# Reading an antibody interface on a DUF7344 domain

The target was a DUF7344 domain-containing protein from Halocatena, and the sequence used may represent just one domain of it. The site comprised helical surfaces and an intervening loop, mixing hydrophobic side chains with polar and charged ones.

Target sequence: MTGELTIHTESLRSLPDDTAVFESIINFRRRTMIRYMGQLPPDAAVETSELARVCAAVEQDLPLHKVNHQTYRHAYQAVRQRDIPHLADENVLKRHDRDTITRGKAFPVFIELLGAMDGQLD

The binder was an antibody Fv, starting from these heavy and light chains: VH: EVQLQESGPGLVKPSQSLSLTCTVTGYSITGWFAWNWLRQLPGNKLEWMGYITYDGGTDYNPSLKRRISITRDTSKNQFFLQLNSVTTEDTATYYCARGAVAGGGRLDYWGQGTSVTVSS VL: DIQMTQTTSSLSASLGDRVTISCRASQDIYNYLNWYQQKPDGTVKLLIYYASRLYSGVPSRFSGSGSGTDYSLTISNLDQDDIATYFCQQGLSTPFTFGGGTKLEIK

A model of the two together, with the target as the first chain:
Amino acid sequence: MTGELTIHTESLRSLPDDTAVFESIINFRRRTMIRYMGQLPPDAAVETSELARVCAAVEQDLPLHKVNHQTYRHAYQAVRQRDIPHLADENVLKRHDRDTITRGKAFPVFIELLGAMDGQLD
Amino acid sequence: EVQLQESGPGLVKPSQSLSLTCTVTGYSITGWFAWNWLRQLPGNKLEWMGYITYDGGTDYNPSLKRRISITRDTSKNQFFLQLNSVTTEDTATYYCARGAVAGGGRLDYWGQGTSVTVSS
Amino acid sequence: DIQMTQTTSSLSASLGDRVTISCRASQDIYNYLNWYQQKPDGTVKLLIYYASRLYSGVPSRFSGSGSGTDYSLTISNLDQDDIATYFCQQGLSTPFTFGGGTKLEIK
């Protein structure tokens, strides 16, 4: 393991267990959702449908307007039924009602972790 | 806070190449954004020229194809514009801007702009 | 390419007024419409994205509306600081394209 991936364990002790953290950052849709929320203002609220369309577009390497109905619907089911509940349980995102999503308390730590991963792609 | 700053020569002779640098502070250009070049031609005509994404991918305005190249140096947190074979019609104010990935083309931070004149 | 048209190139209004700036796309852009303010010194700021979402730090007297091919920016309670040129821009597909701008002056 390179030294660039060594993270101070005390700064991570407020996170859920290692398995839950790992499942958040290796999942392509969950990474995409975290990154997308990170490029919006900190207090922005988005709809589940918005996250689903973004995930579908990024996964298929398509412009947003070329995401077809079936691809969107499959992404929407996964995002709503699995990814949002997982990220909410980890306090990465926060649900306010059925479809409104904001950043959760753990969001800054997760976005920092993804930023470190992106730096290694150079 | 994120800041972008354009730099480069203000005067270029016709048929030569225009080279500009955008220096980014407060955010890594390897972060999940697209890094754009734009220009404002006479008559308030804003033109999107192209971008380079966080992972090095590029997309260019077809109107500038074969003349434009956008590159980056991630160690200096800079990205570059090269426009070849310029004419007086390339006289403009040039801007760099940060754009959202999959975010509807929004450009949330802009440089101050740099004036470039193409003249003998 | 998607053409963006701002038919009003110049607009004069009084302090405290409400003004509306129109923008039309040559095809449906599905609310992928952004608004920018360019001050006389050339500085540019994002005001509105996705047709109606207010960007961080932008006063609430700015609002965006519209859908399909027709969009507008409304500025309420005009302030001296609002002297600028306003541009719409479609972000549906590259090349991203801009309207011709609407210059706002306070009389």

Numbering runs sequentially along each chain. Binder residues are labelled heavy or light, and all others belong to the target. Every structure and every mutation's effect came from computation, and none was measured.

Initially, heavy Trp32 lay against the target's Arg35, Tyr36, Gln39 and Val58. Heavy Phe33 also touched Gln39, and heavy Val101 made a backbone hydrogen bond with it. Light Tyr49 met Leu40, light Tyr55 and Ser56 met Pro41, light Tyr32 met Leu64, and light Leu92 met His65. Light Arg53 formed a salt bridge with Glu50. Each mutant was built on, and compared with, the best design so far, called the baseline.

## 1. Heavy Ala100Phe

All told, the heavy Ala100Phe mutant was predicted to bind far more weakly than the baseline. The alanine, in CDR-H3, had only grazed Gln39, and with phenylalanine no reliable complex emerged. The ring may have been too bulky, though there were no dependable contacts to confirm this.

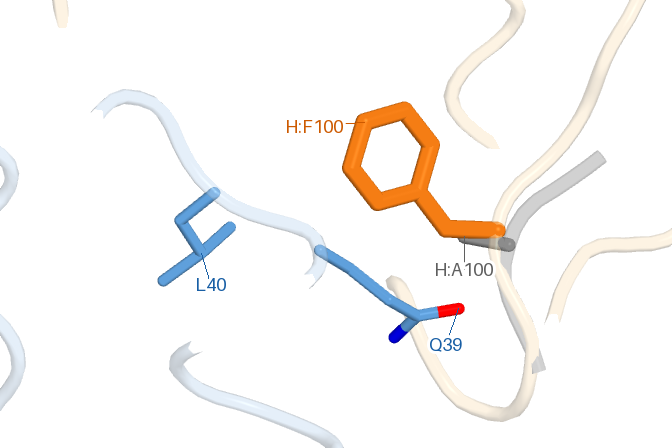
Heavy Ala100Phe near Gln39 and Leu40, with the old side chain gray, the new one orange and target residues blue. Throughout, dashed lines are the polar contacts of just the one model drawn; the description keeps to bonds found in a majority of the models.

## 2. Light Ser56Asn

For predicted binding, light Ser56Asn left the binder on par with the baseline. Both small polar residues rested on Pro41 from CDR-L2. Elsewhere, heavy Trp32 reached Thr32 and heavy Ala102 reached Val54, without evident benefit.

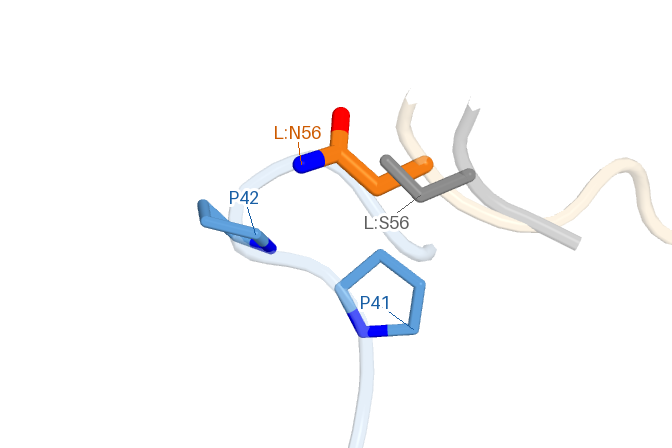
Light Ser56Asn beside Pro41 and Pro42.

## 3. Heavy Ala102Asp

After heavy Ala102Asp, the binder was expected to hold the target far more loosely. This CDR-H3 alanine had sat at the fringe of Tyr36, Val54, Val58 and Leu64, and the mutant could not be placed with confidence. A carboxylate gives up its water at considerable cost, which such hydrophobic neighbours probably could not repay.

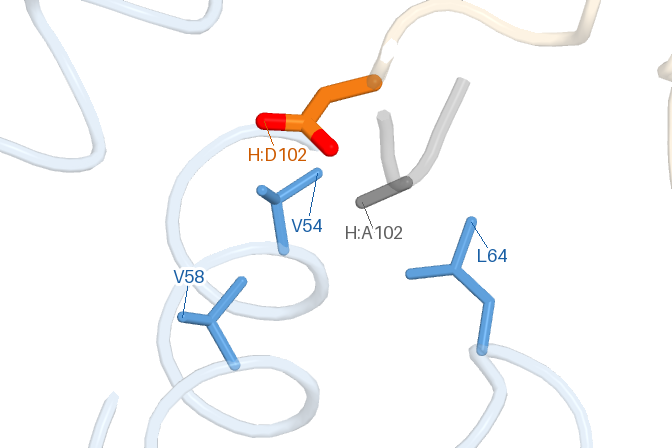
Heavy Ala102Asp with Val54, Val58 and Leu64.

## 4. Heavy Arg106Pro

Overall, the heavy Arg106Pro mutant bound more weakly in the model. The CDR-H3 arginine had brushed Tyr36, Gln39 and Leu40, whereas proline lay against Pro41 in a shifted pose. Heavy Val101 gained packing on Gln39, but light Tyr49 lost Leu40. Proline restricts the backbone and may have distorted the loop.

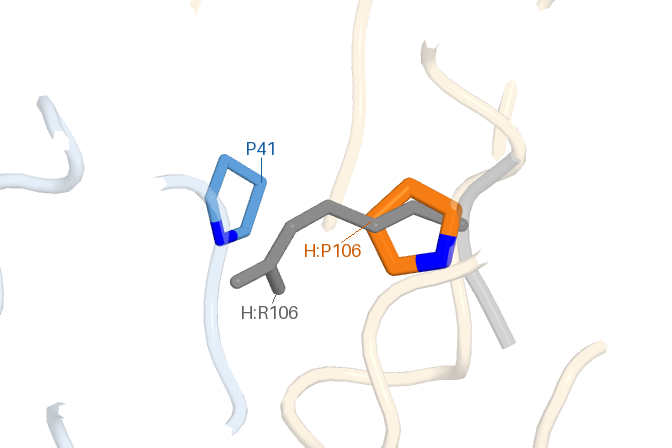
Heavy Arg106Pro near Pro41, with the old binder superimposed on the new pose.

## 5. Heavy Gly103Leu

In terms of predicted binding, heavy Gly103Leu made the binder far inferior to the baseline. The glycine, also in CDR-H3, had been in faint contact with Tyr36 and Gln39. Leucine yielded no trustworthy pose, perhaps because there was no room for it.

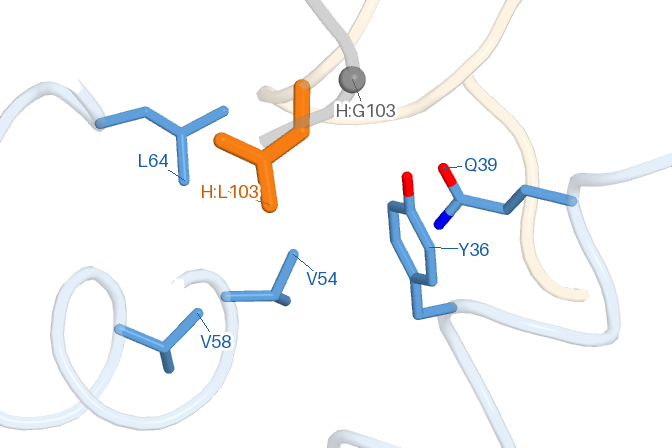
Heavy Gly103Leu among Tyr36, Gln39, Val54, Val58 and Leu64.

## 6. Heavy Gly103Asn

With heavy Gly103Asn, the modelled grip was much looser than the baseline's. The light touch on Tyr36 and Gln39 again gave way to an uncertain placement. Since polar and hydrophobic replacements fared alike, the loop probably depended on glycine's small size or backbone freedom.

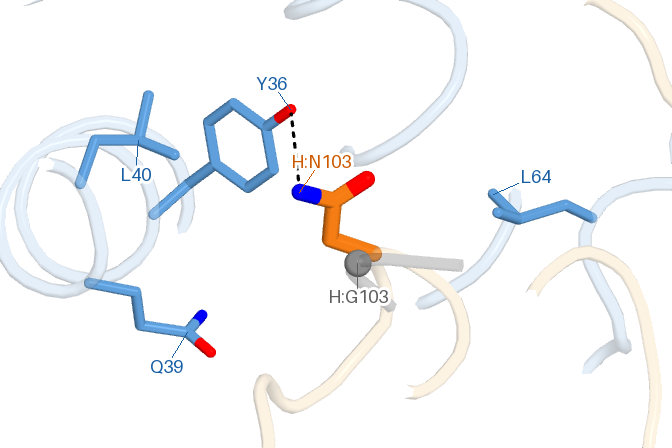
Heavy Gly103Asn with Tyr36, Gln39, Leu40 and Leu64.

## 7. Light Leu92Arg

On balance, the light Leu92Arg mutant was predicted to bind no differently. Arginine kept this CDR-L3 position's packing against His65 and added a backbone hydrogen bond to it. An extra bond need not help, since it may merely replace one with water.

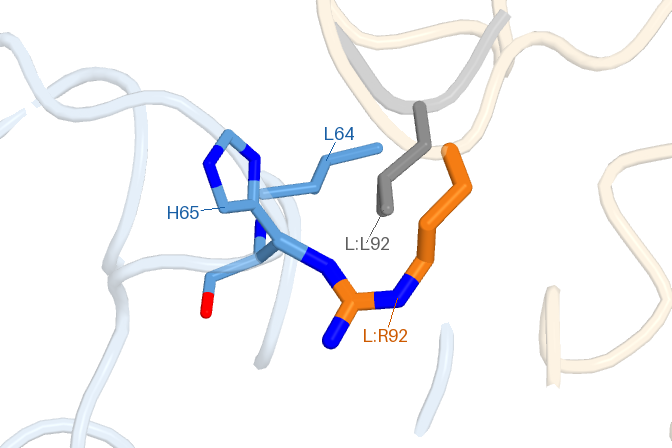
Light Leu92Arg beside Leu64 and His65.

## 8. Light Tyr49Arg

As for predicted binding, light Tyr49Arg made the binder superior to the baseline. The framework tyrosine had leaned on Leu40. Arginine preserved that contact, hydrogen-bonded to the Ala45 backbone and formed a salt bridge with Glu50, while light Arg53 lost its own bridge to that residue.

Heavy Arg106 also gained a hydrogen bond to Tyr36, light Tyr32 met the target's Arg53, and light Tyr50 met Glu47. Arginine's aliphatic stem and charged tip plausibly suited a spot where hydrophobic and acidic surfaces adjoined. This mutant became the baseline.

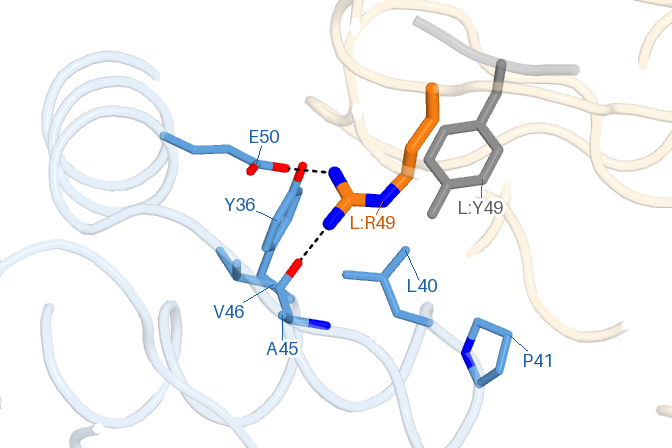
Light Tyr49Arg with Tyr36, Leu40, Pro41, Ala45, Val46 and Glu50.

## 9. Light Ser56Asp

After light Ser56Asp, the binder was predicted to hold on more loosely. In this baseline, the serine both touched Pro41 and hydrogen-bonded to Asp43. Aspartate kept only the Pro41 contact, and light Tyr50 came away from Glu47 and Glu50. As neutral asparagine had been tolerated earlier, repulsion from Asp43 was a likely cause.

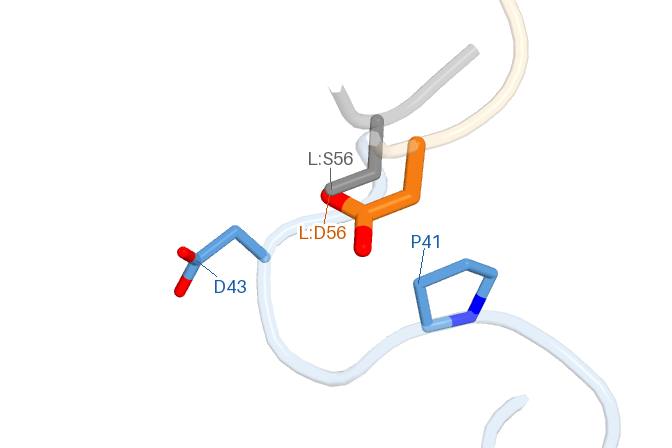
Light Ser56Asp near Pro41 and Asp43.

## 10. Heavy Arg106Ile

All told, the heavy Arg106Ile mutant matched the baseline in computed affinity. Arginine had hydrogen-bonded to Tyr36 and packed against Leu40, while isoleucine scarcely reached Leu40. Heavy Ala100 gained contact with Gln39, and heavy Trp32 lost Tyr36. The arginine's contacts thus seemed dispensable, supporting a backbone explanation for proline's earlier cost.

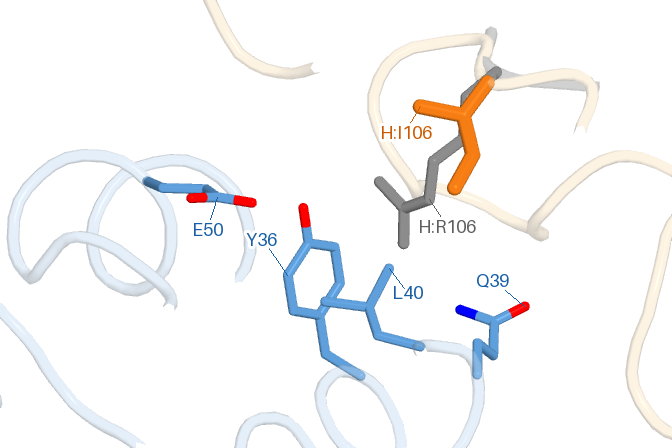
Heavy Arg106Ile with Tyr36, Gln39, Leu40 and Glu50.

## 11. Light Tyr50Phe

In modelled binding, light Tyr50Phe put the binder level with the baseline. Either ring at this CDR-L2 position lay against Glu47 and Glu50, so the hydroxyl apparently contributed little at this stage.

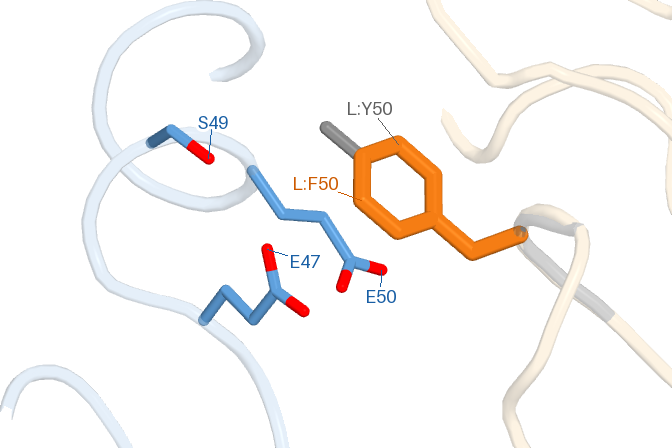
Light Tyr50Phe beside Glu47, Ser49 and Glu50.

## 12. Light Tyr55Trp

Following light Tyr55Trp, the binder was expected to hold on about as tightly as the baseline. The larger CDR-L2 ring kept Pro41 and added Leu40, but light Ser56 lost its hydrogen bond to Asp43. The gain and loss may have cancelled, or both may have been minor.

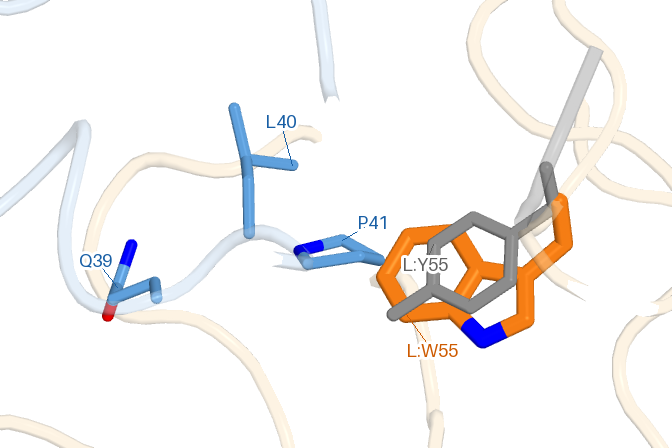
Light Tyr55Trp with Gln39, Leu40 and Pro41.

## 13. Heavy Ala102Leu

Taken as a whole, the heavy Ala102Leu mutant was predicted to bind more strongly. Where alanine had only skimmed the hydrophobic patch, leucine packed against Leu64. Light Tyr50 gained a hydrogen bond to the Glu50 backbone, while heavy Trp32 lost Tyr36. Together with the aspartate result, this suggested a space suited to a larger nonpolar side chain. The mutation joined light Tyr49Arg in the baseline.

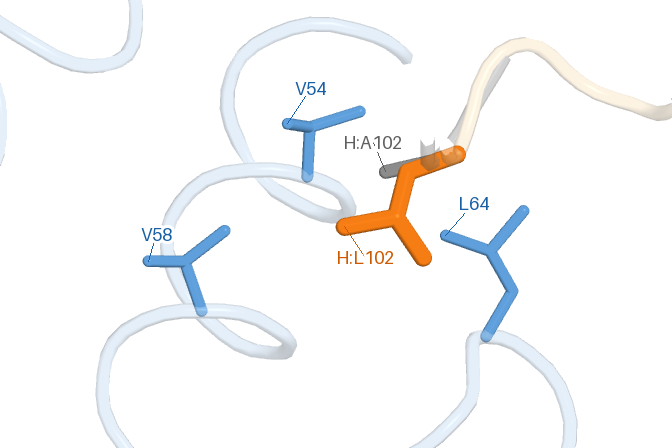
Heavy Ala102Leu with Val54, Val58 and Leu64.

## 14. Heavy Trp32Tyr

Judged by predicted binding, heavy Trp32Tyr improved on the baseline. Both CDR-H1 rings lay against Arg35 and Gln39, so the contact changes were elsewhere. Heavy Leu102 traded Leu64 for Arg35 and Tyr36, light Tyr32 gained a hydrogen bond to the Glu50 backbone, and heavy Arg106 lost its bond to Tyr36. The smaller ring may have let the leucine settle against the helix. This mutation was also carried forward.

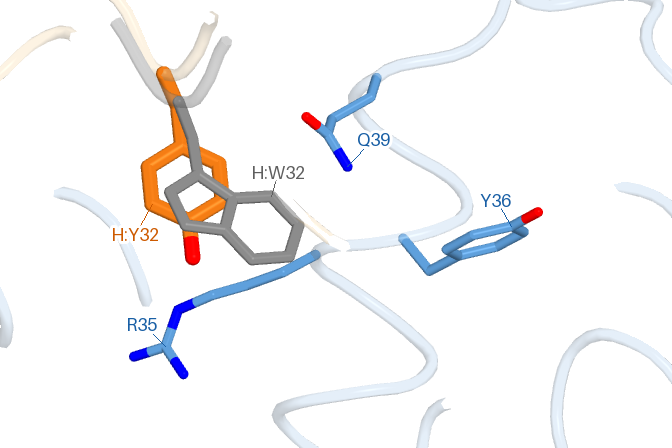
Heavy Trp32Tyr beside Arg35, Tyr36 and Gln39.

## 15. Light Tyr50Asp

After light Tyr50Asp, the predicted hold on the target was far looser. The tyrosine had packed against Glu47 and Glu50 and hydrogen-bonded to Ser49 and the Glu50 backbone. Aspartate lost all this and put a negative charge near Glu50.

Light Tyr30 and Tyr32 both left the target's Arg53, and the latter lost its Glu50 bond. Heavy Tyr32 gained a backbone hydrogen bond with Gln39 and light Tyr30 reached His65, but these did not compensate. Given the earlier tolerance of phenylalanine, ring loss and repulsion probably both mattered.

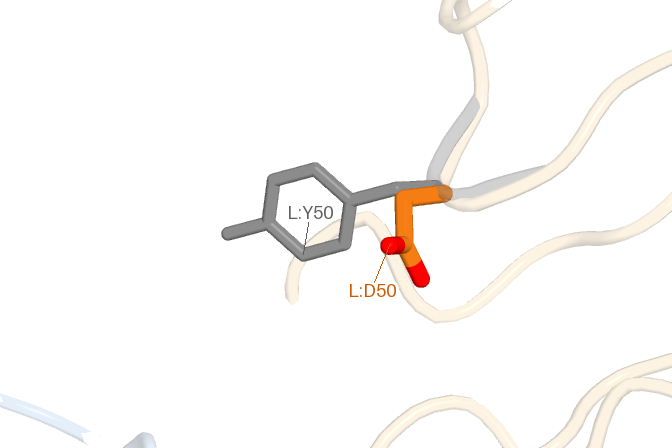
Light Tyr50Asp, with the old binder superimposed on the new pose and no target residue near enough to draw.

## The resulting design and its lessons

The best design combined light Tyr49Arg, heavy Ala102Leu and heavy Trp32Tyr. It had a confidently modelled interface and was predicted to bind far better than the starting antibody.

Final sequence: VH: EVQLQESGPGLVKPSQSLSLTCTVTGYSITGYFAWNWLRQLPGNKLEWMGYITYDGGTDYNPSLKRRISITRDTSKNQFFLQLNSVTTEDTATYYCARGAVLGGGRLDYWGQGTSVTVSS VL: DIQMTQTTSSLSASLGDRVTISCRASQDIYNYLNWYQQKPDGTVKLLIRYASRLYSGVPSRFSGSGSGTDYSLTISNLDQDDIATYFCQQGLSTPFTFGGGTKLEIK

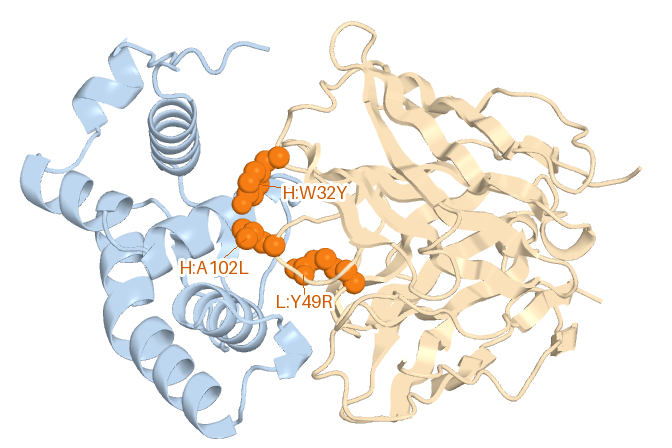
The final complex, with the target pale blue, the binder pale orange and the side chains changed from the start as orange spheres.

On the heavy chain, the predictions favored tyrosine over tryptophan at position 32, against Arg35 and Gln39, and hydrophobic leucine at 102, against Arg35 and Tyr36. Heavy Phe33 and the Val101 backbone also engaged Gln39, though neither position was varied.

On the light chain, they favored arginine at 49, spanning Leu40, Ala45 and Glu50, an aromatic ring at 50, and a small neutral residue at 56. Light Arg53, now paired with Glu47, and light Tyr30 and Tyr32 gave further, untested support. Heavy 106 and light 55 and 92 accepted some substitution without gain.

The predictions argued against aspartate facing the hydrophobic patch at heavy 102 or the acidic surface at light 50 and 56. They also favored keeping heavy Ala100 small, retaining heavy Gly103 and avoiding proline at heavy 106.